Substitutions in a minibinder against a GYD domain-containing protein

The starting design is a helical minibinder of 92 residues that rests against a largely helical face of its target, a GYD domain-containing protein. All structures and binding outcomes here are computed predictions, not measurements.

Target sequence: MHFCLTGQYTPRALNAILENPATNRQEAARKLVEAAGGKLVSMYSVAADGPGVLVIFDVPDPSTAPAISGLTVTAGTLQNVKLVRLFTQDEIKQVRQNAAKLRSSYSPPGS

Starting design: SKEESLKNIKKMVSIAYEDLGISEKDVDEVVDALDKLVSSGGKVSKKEAEKYRDEARRVLKRSAKEPLSDEWIDEIISNIASMLMYMEEKFN

From the binder's helix 1, Lys11, Met12, Ile15, Ala16 and Tyr17 cover a mostly nonpolar target patch that includes Leu32, Ala35, Leu71 and Ala75. From helix 4, Asn79 and Met83 lie along the target stretch from Ala67 to Thr74. Binder Tyr17 and Trp72 hydrogen-bond to target Thr74, binder Tyr86 and Lys90 engage target Asp61, and binder Glu66 pairs with target Arg12.

Each trial alters the running best, initially the starting design, and a substitution is carried forward only where stated.

1. Problem: Does W72Q push the binder's predicted affinity up or down? Solution: Down, steeply. Binder Trp72, in helix 4, hydrogen-bonds to the backbone of target Thr74, and with glutamine no reliable complex emerges. Glutamine can also donate a hydrogen bond, but probably lacks the reach and rigid bulk of the indole ring.

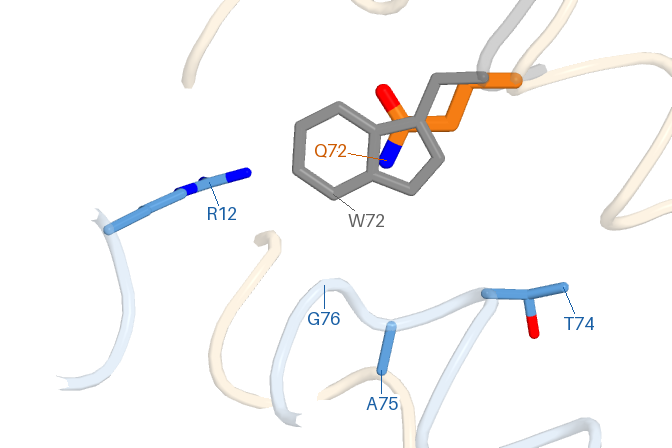
W72Q near target Arg12, Thr74 and Ala75, with the old side chain in gray, the new in orange and target residues in blue. Here and below, any dashes link polar atoms that lie close in one sampled model; the text goes by what most predictions agree on, which may be fewer bonds.

2. Problem: Can A16L be regarded as beneficial for modeled engagement of the target? Solution: No, it is highly detrimental. Binder Ala16, in helix 1, sits against target Leu71, and the leucine variant finds no convincing placement. The space likely fits only a small side chain.

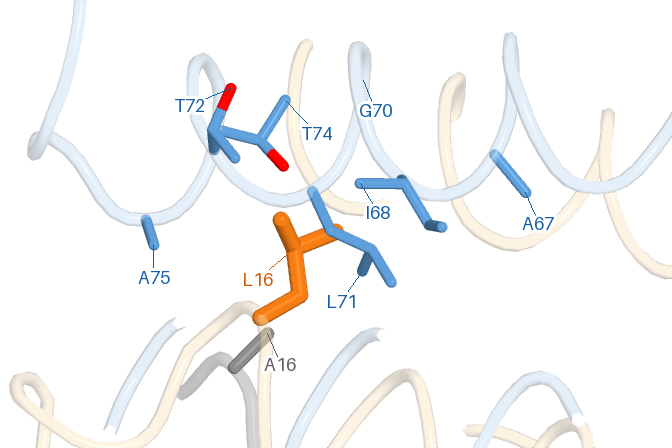
A16L laid onto the earlier design's pose, near target Ala67, Leu71 and Thr74.

3. Problem: Is the predicted effect of I76L on affinity enhancing, neutral or detrimental? Solution: Neutral. Binder Ile76, in helix 4, only grazes target Thr74. Leucine rests against it more fully, but exchanging these similar nonpolar side chains brings no clear gain.

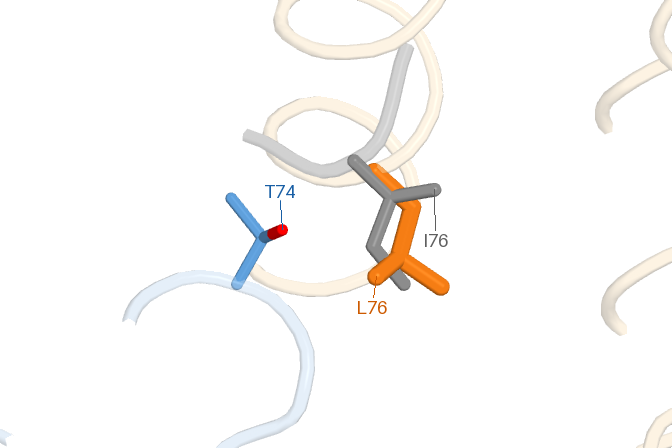
I76L beside target Thr74.

4. Problem: Would swapping the running best for the M12A, I15Q variant improve predicted binding? Solution: No, it is a major setback. In helix 1, binder Met12 nestles among target Leu32, Ala35, Ala36 and Leu71, while binder Ile15 covers target Lys31 and Leu32. The variant cannot be placed with confidence. Shrinking one and making the other polar plausibly weakens the hydrophobic center, though their shares cannot be separated.

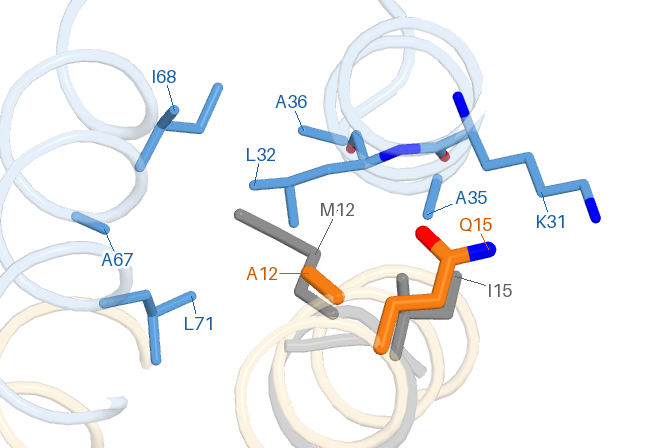
M12A and I15Q near target Lys31, Leu32, Ala35 and Leu71.

5. Problem: Which way do M12F and Y86N together move predicted affinity? Solution: Far down. No dependable binding arrangement appears. Phenylalanine puts a rigid ring where binder Met12 fits, and asparagine shortens helix 4's Tyr86, which hydrogen-bonds to target Asp61 and lies against Asp61 and Ser63. This trial alone cannot assign the blame.

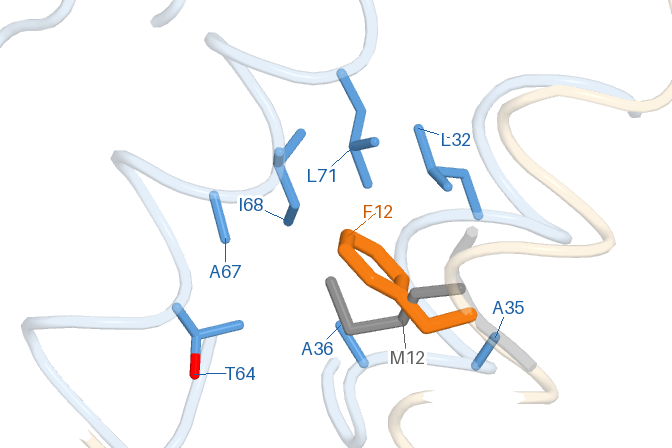
M12F among target Leu32, Ala35, Ala36 and Leu71.

6. Problem: Is the pair N8E and D19Y expected to benefit engagement? Solution: No, it is strongly detrimental. Both lie in helix 1, where binder residue 8 merely brushes target Ala35 before and after. Binder Asp19 skims target Arg12 and Arg25, whereas tyrosine hydrogen-bonds to the Arg12 backbone and leans on target Arg12 and Ala16. These added contacts do not explain the drop. Losing a negative charge near two arginines may matter, but neither substitution is isolated.

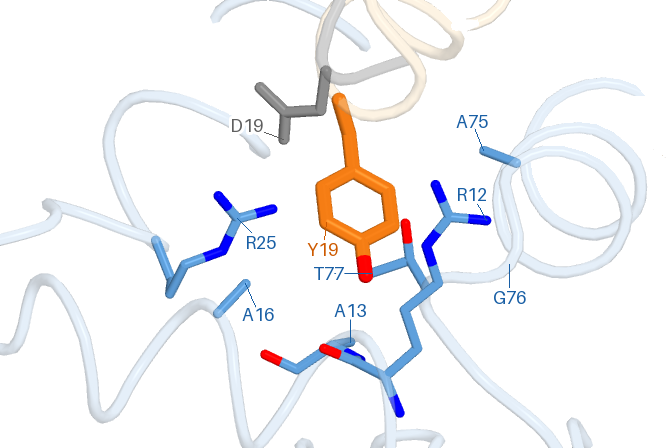
D19Y near target Arg12, Ala16 and Arg25.

7. Problem: Classify the modeled effect of N8Y with I76V: enhancing, neutral or detrimental? Solution: Severely detrimental. Binder Asn8 and Ile76 make only glancing contact with target Ala35 and Thr74, respectively, yet the variant has no trustworthy pose. Such light contacts do not account for the loss, and either substitution could be responsible.

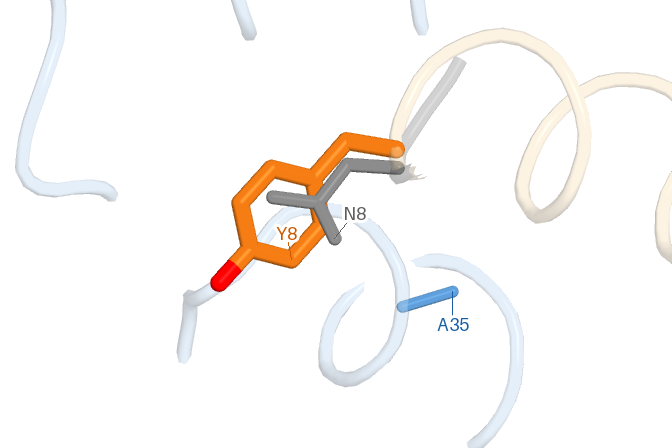
N8Y beside target Ala35.

8. Problem: Would adopting M12F alone improve predicted binding? Solution: No, it is a large setback. The fit of binder Met12 among target Leu32, Ala35, Ala36 and Leu71 gives way to an uncertain complex. This pocket seems to need methionine's flexible shape as well as its hydrophobicity. Since M12F suffices for the loss, trial 5 says little about Y86N.

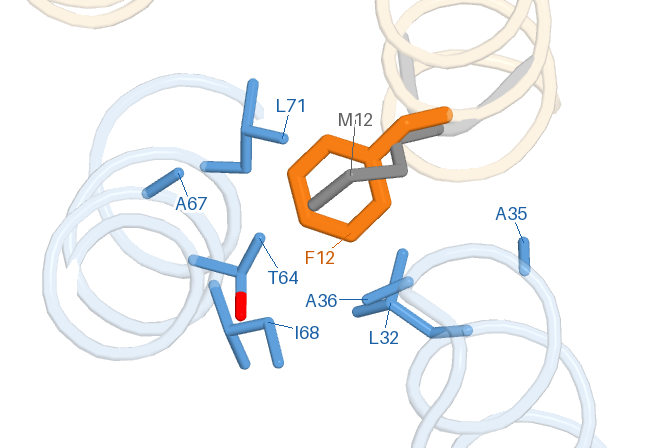
M12F with target Leu32, Ala35, Ala36 and Leu71 around it.

9. Problem: Does I15H raise or lower predicted affinity? Solution: It lowers it. Binder Ile15 touches both target Lys31 and Leu32, while histidine keeps only Lys31. The flatter, more polar ring is probably a poor partner for the leucine.

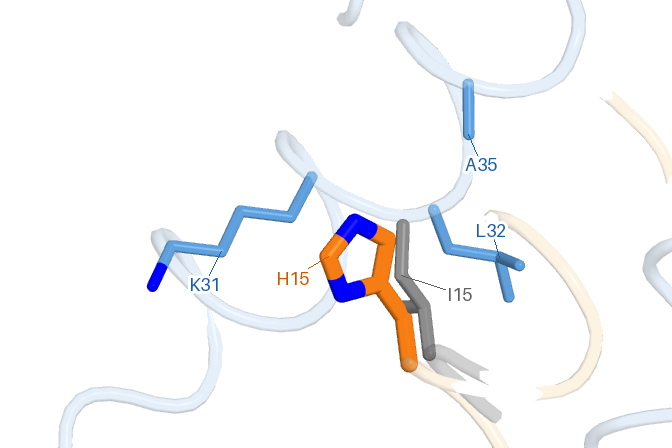
I15H near target Lys31, Leu32 and Ala35.

10. Problem: Can N79V be considered beneficial for predicted engagement? Solution: Yes, it is beneficial. Binder Asn79, in helix 4, rests on target Gly70 and Thr74, and valine keeps both while adding Leu71. Replacing a polar amide with a compact hydrocarbon likely extends the hydrophobic center. N79V is carried forward into the running best.

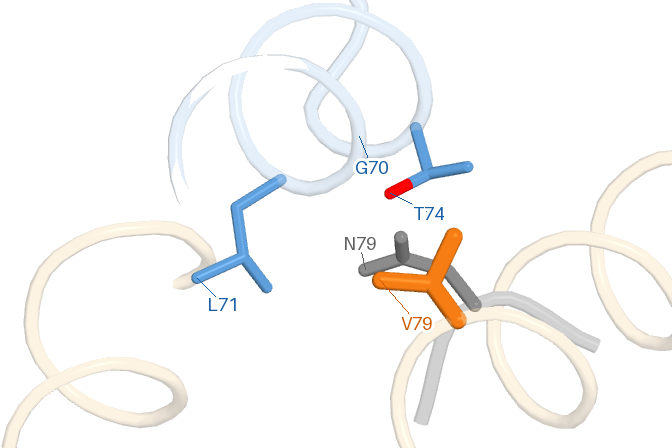
N79V beside target Gly70, Leu71 and Thr74.

11. Problem: Is I15V enhancing, neutral or detrimental for computed affinity? Solution: Neutral. Valine retains the contacts of binder Ile15 with target Lys31 and Leu32. A branched nonpolar side chain appears sufficient here, even one carbon shorter.

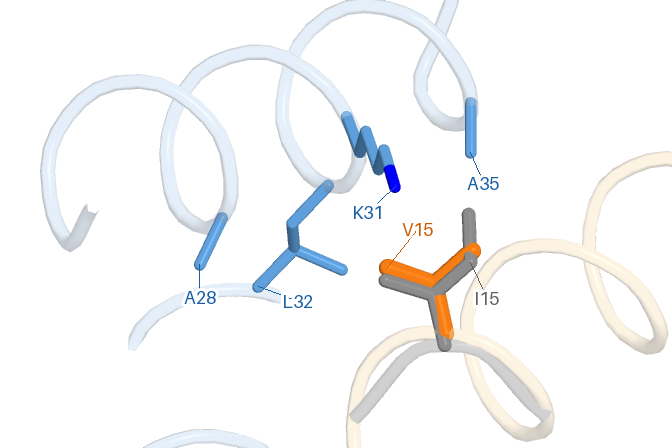
I15V near target Ala28, Lys31 and Leu32.

12. Problem: Would exchanging the running best for the I15N variant improve modeled binding? Solution: No, it is a setback. Asparagine stays against target Lys31 and adds a hydrogen bond to its backbone, but gives up Leu32. Across the single substitutions at binder position 15, both polar residues lose Leu32 and fare worse, suggesting that this nonpolar contact outweighs the new bond.

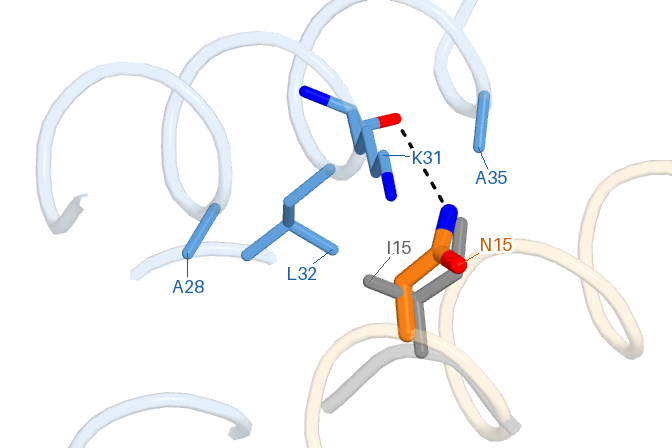
I15N near target Ala28, Lys31 and Leu32.

13. Problem: Does S40T send predicted affinity up or down? Solution: Neither direction, it seems. Binder residue 40, in helix 2, makes no lasting contact with the target as serine or threonine, so the extra methyl group has no evident partner.

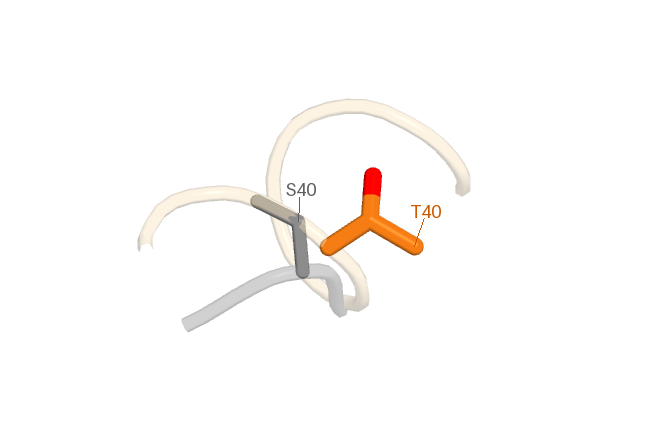
S40T, with no target residue close enough to be drawn.

14. Problem: Are V13A and D19E together predicted to benefit engagement? Solution: Yes, they are beneficial. In helix 1, binder residue 13 only grazes target Leu71 either way. Binder residue 19 keeps the hydrogen bond that its backbone makes to target Arg12 in the running best, and as glutamate adds a salt bridge with target Arg25. The longer acidic side chain is a plausible cause, but a contribution from V13A cannot be excluded. Both are carried forward.

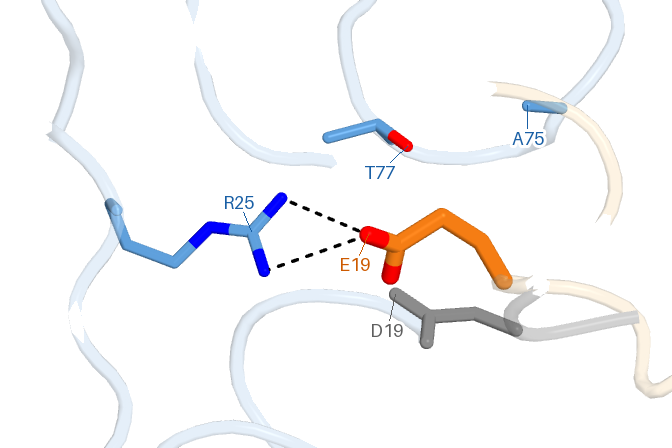
D19E near target Arg25, Ala75 and Thr77.

15. Problem: On the current running best, is the predicted effect of W72Q enhancing, neutral or detrimental? Solution: Detrimental. Glutamine loses binder Trp72's hydrogen bond to the target Thr74 backbone and makes no stable contact, while binder Val79 slips off Thr74. Binder Tyr86 settles against target Asp61, and binder Lys65 no longer sits near the like-charged target Arg12, but these shifts apparently do not compensate. The drop is milder than in trial 1, perhaps because the retained substitutions steady the complex.

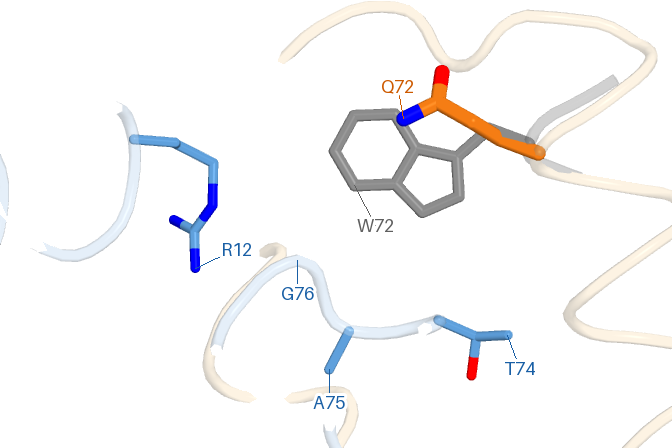
W72Q near target Arg12, Thr74, Ala75 and Gly76.

16. Problem: Would taking up R53K and D54N improve predicted binding? Solution: No, it is a lateral change. Both binder positions lie in helix 3 and have no persistent target contact before or after. Elsewhere, binder Tyr86 loses its hydrogen bond to target Asp61 without a clear penalty, hinting that this bond is not decisive.

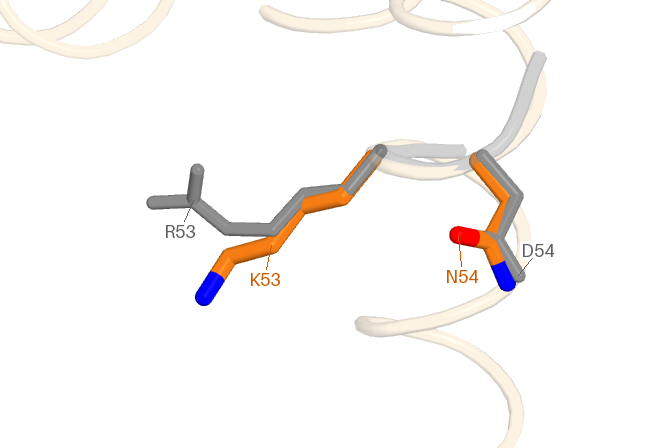
R53K and D54N, with no target residue near enough to be drawn.

17. Problem: Does M83L push modeled affinity up or down? Solution: Down. In helix 4, leucine meets target Ala67 and Leu71 just as binder Met83 does, and binder Tyr86 gains packing against target Asp61. The contacts leave the decline unexplained, though branched leucine may fit less snugly than flexible methionine.

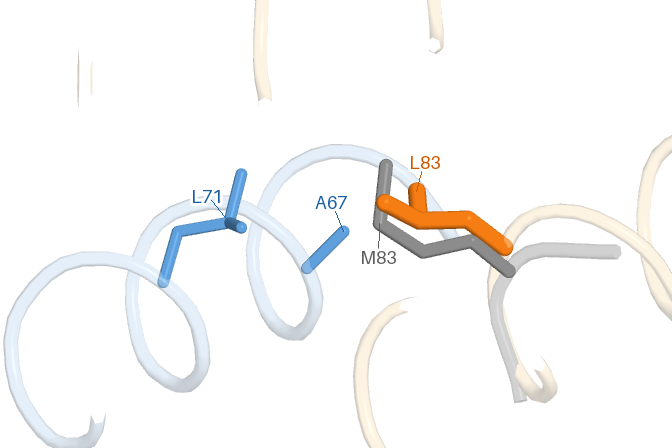
M83L beside target Ala67 and Leu71.

The best design overall comes from trial 14 and carries V13A, D19E and N79V. It is predicted to bind far better than the starting design, with a confidently modeled interface.

Final design: SKEESLKNIKKMASIAYEELGISEKDVDEVVDALDKLVSSGGKVSKKEAEKYRDEARRVLKRSAKEPLSDEWIDEIISVIASMLMYMEEKFN

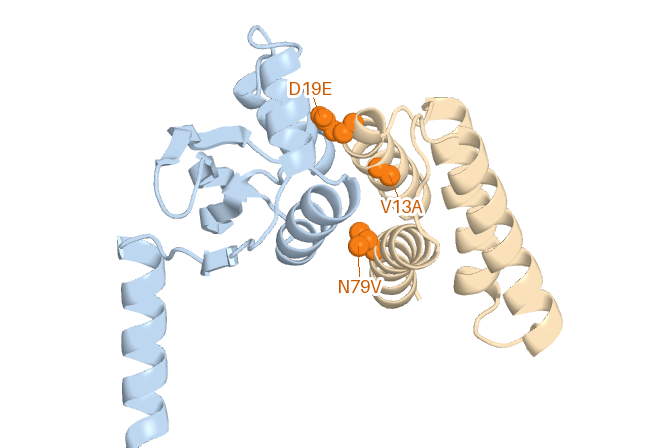
The final complex, with the target in pale blue, the binder in pale orange and side chains that differ from the start as orange spheres.

What does this target want from a binder? The predictions favor closely fitted nonpolar side chains over target Leu32 and Leu71. On the binder, that means flexible methionine at 12 and 83, isoleucine or valine at 15, small alanine at 16 and valine at 79. Around this center, they favor binder Trp72 reaching the target Thr74 backbone and, with V13A alongside, binder Glu19 pairing with target Arg25.

Binder Tyr17 on target Thr74, binder Glu66 on target Arg12, and binder Tyr86 and Lys90 on target Asp61 also line the final interface, but none is tested alone. Binder position 76 accepts isoleucine or leucine, and the substitutions at 40, 53 and 54 make little predicted difference.

The predictions argue against phenylalanine at binder position 12, leucine at 16 or 83, polar residues at 15 and glutamine at 72. They also disfavor a new hydrogen bond that comes at the cost of contact with target Leu32.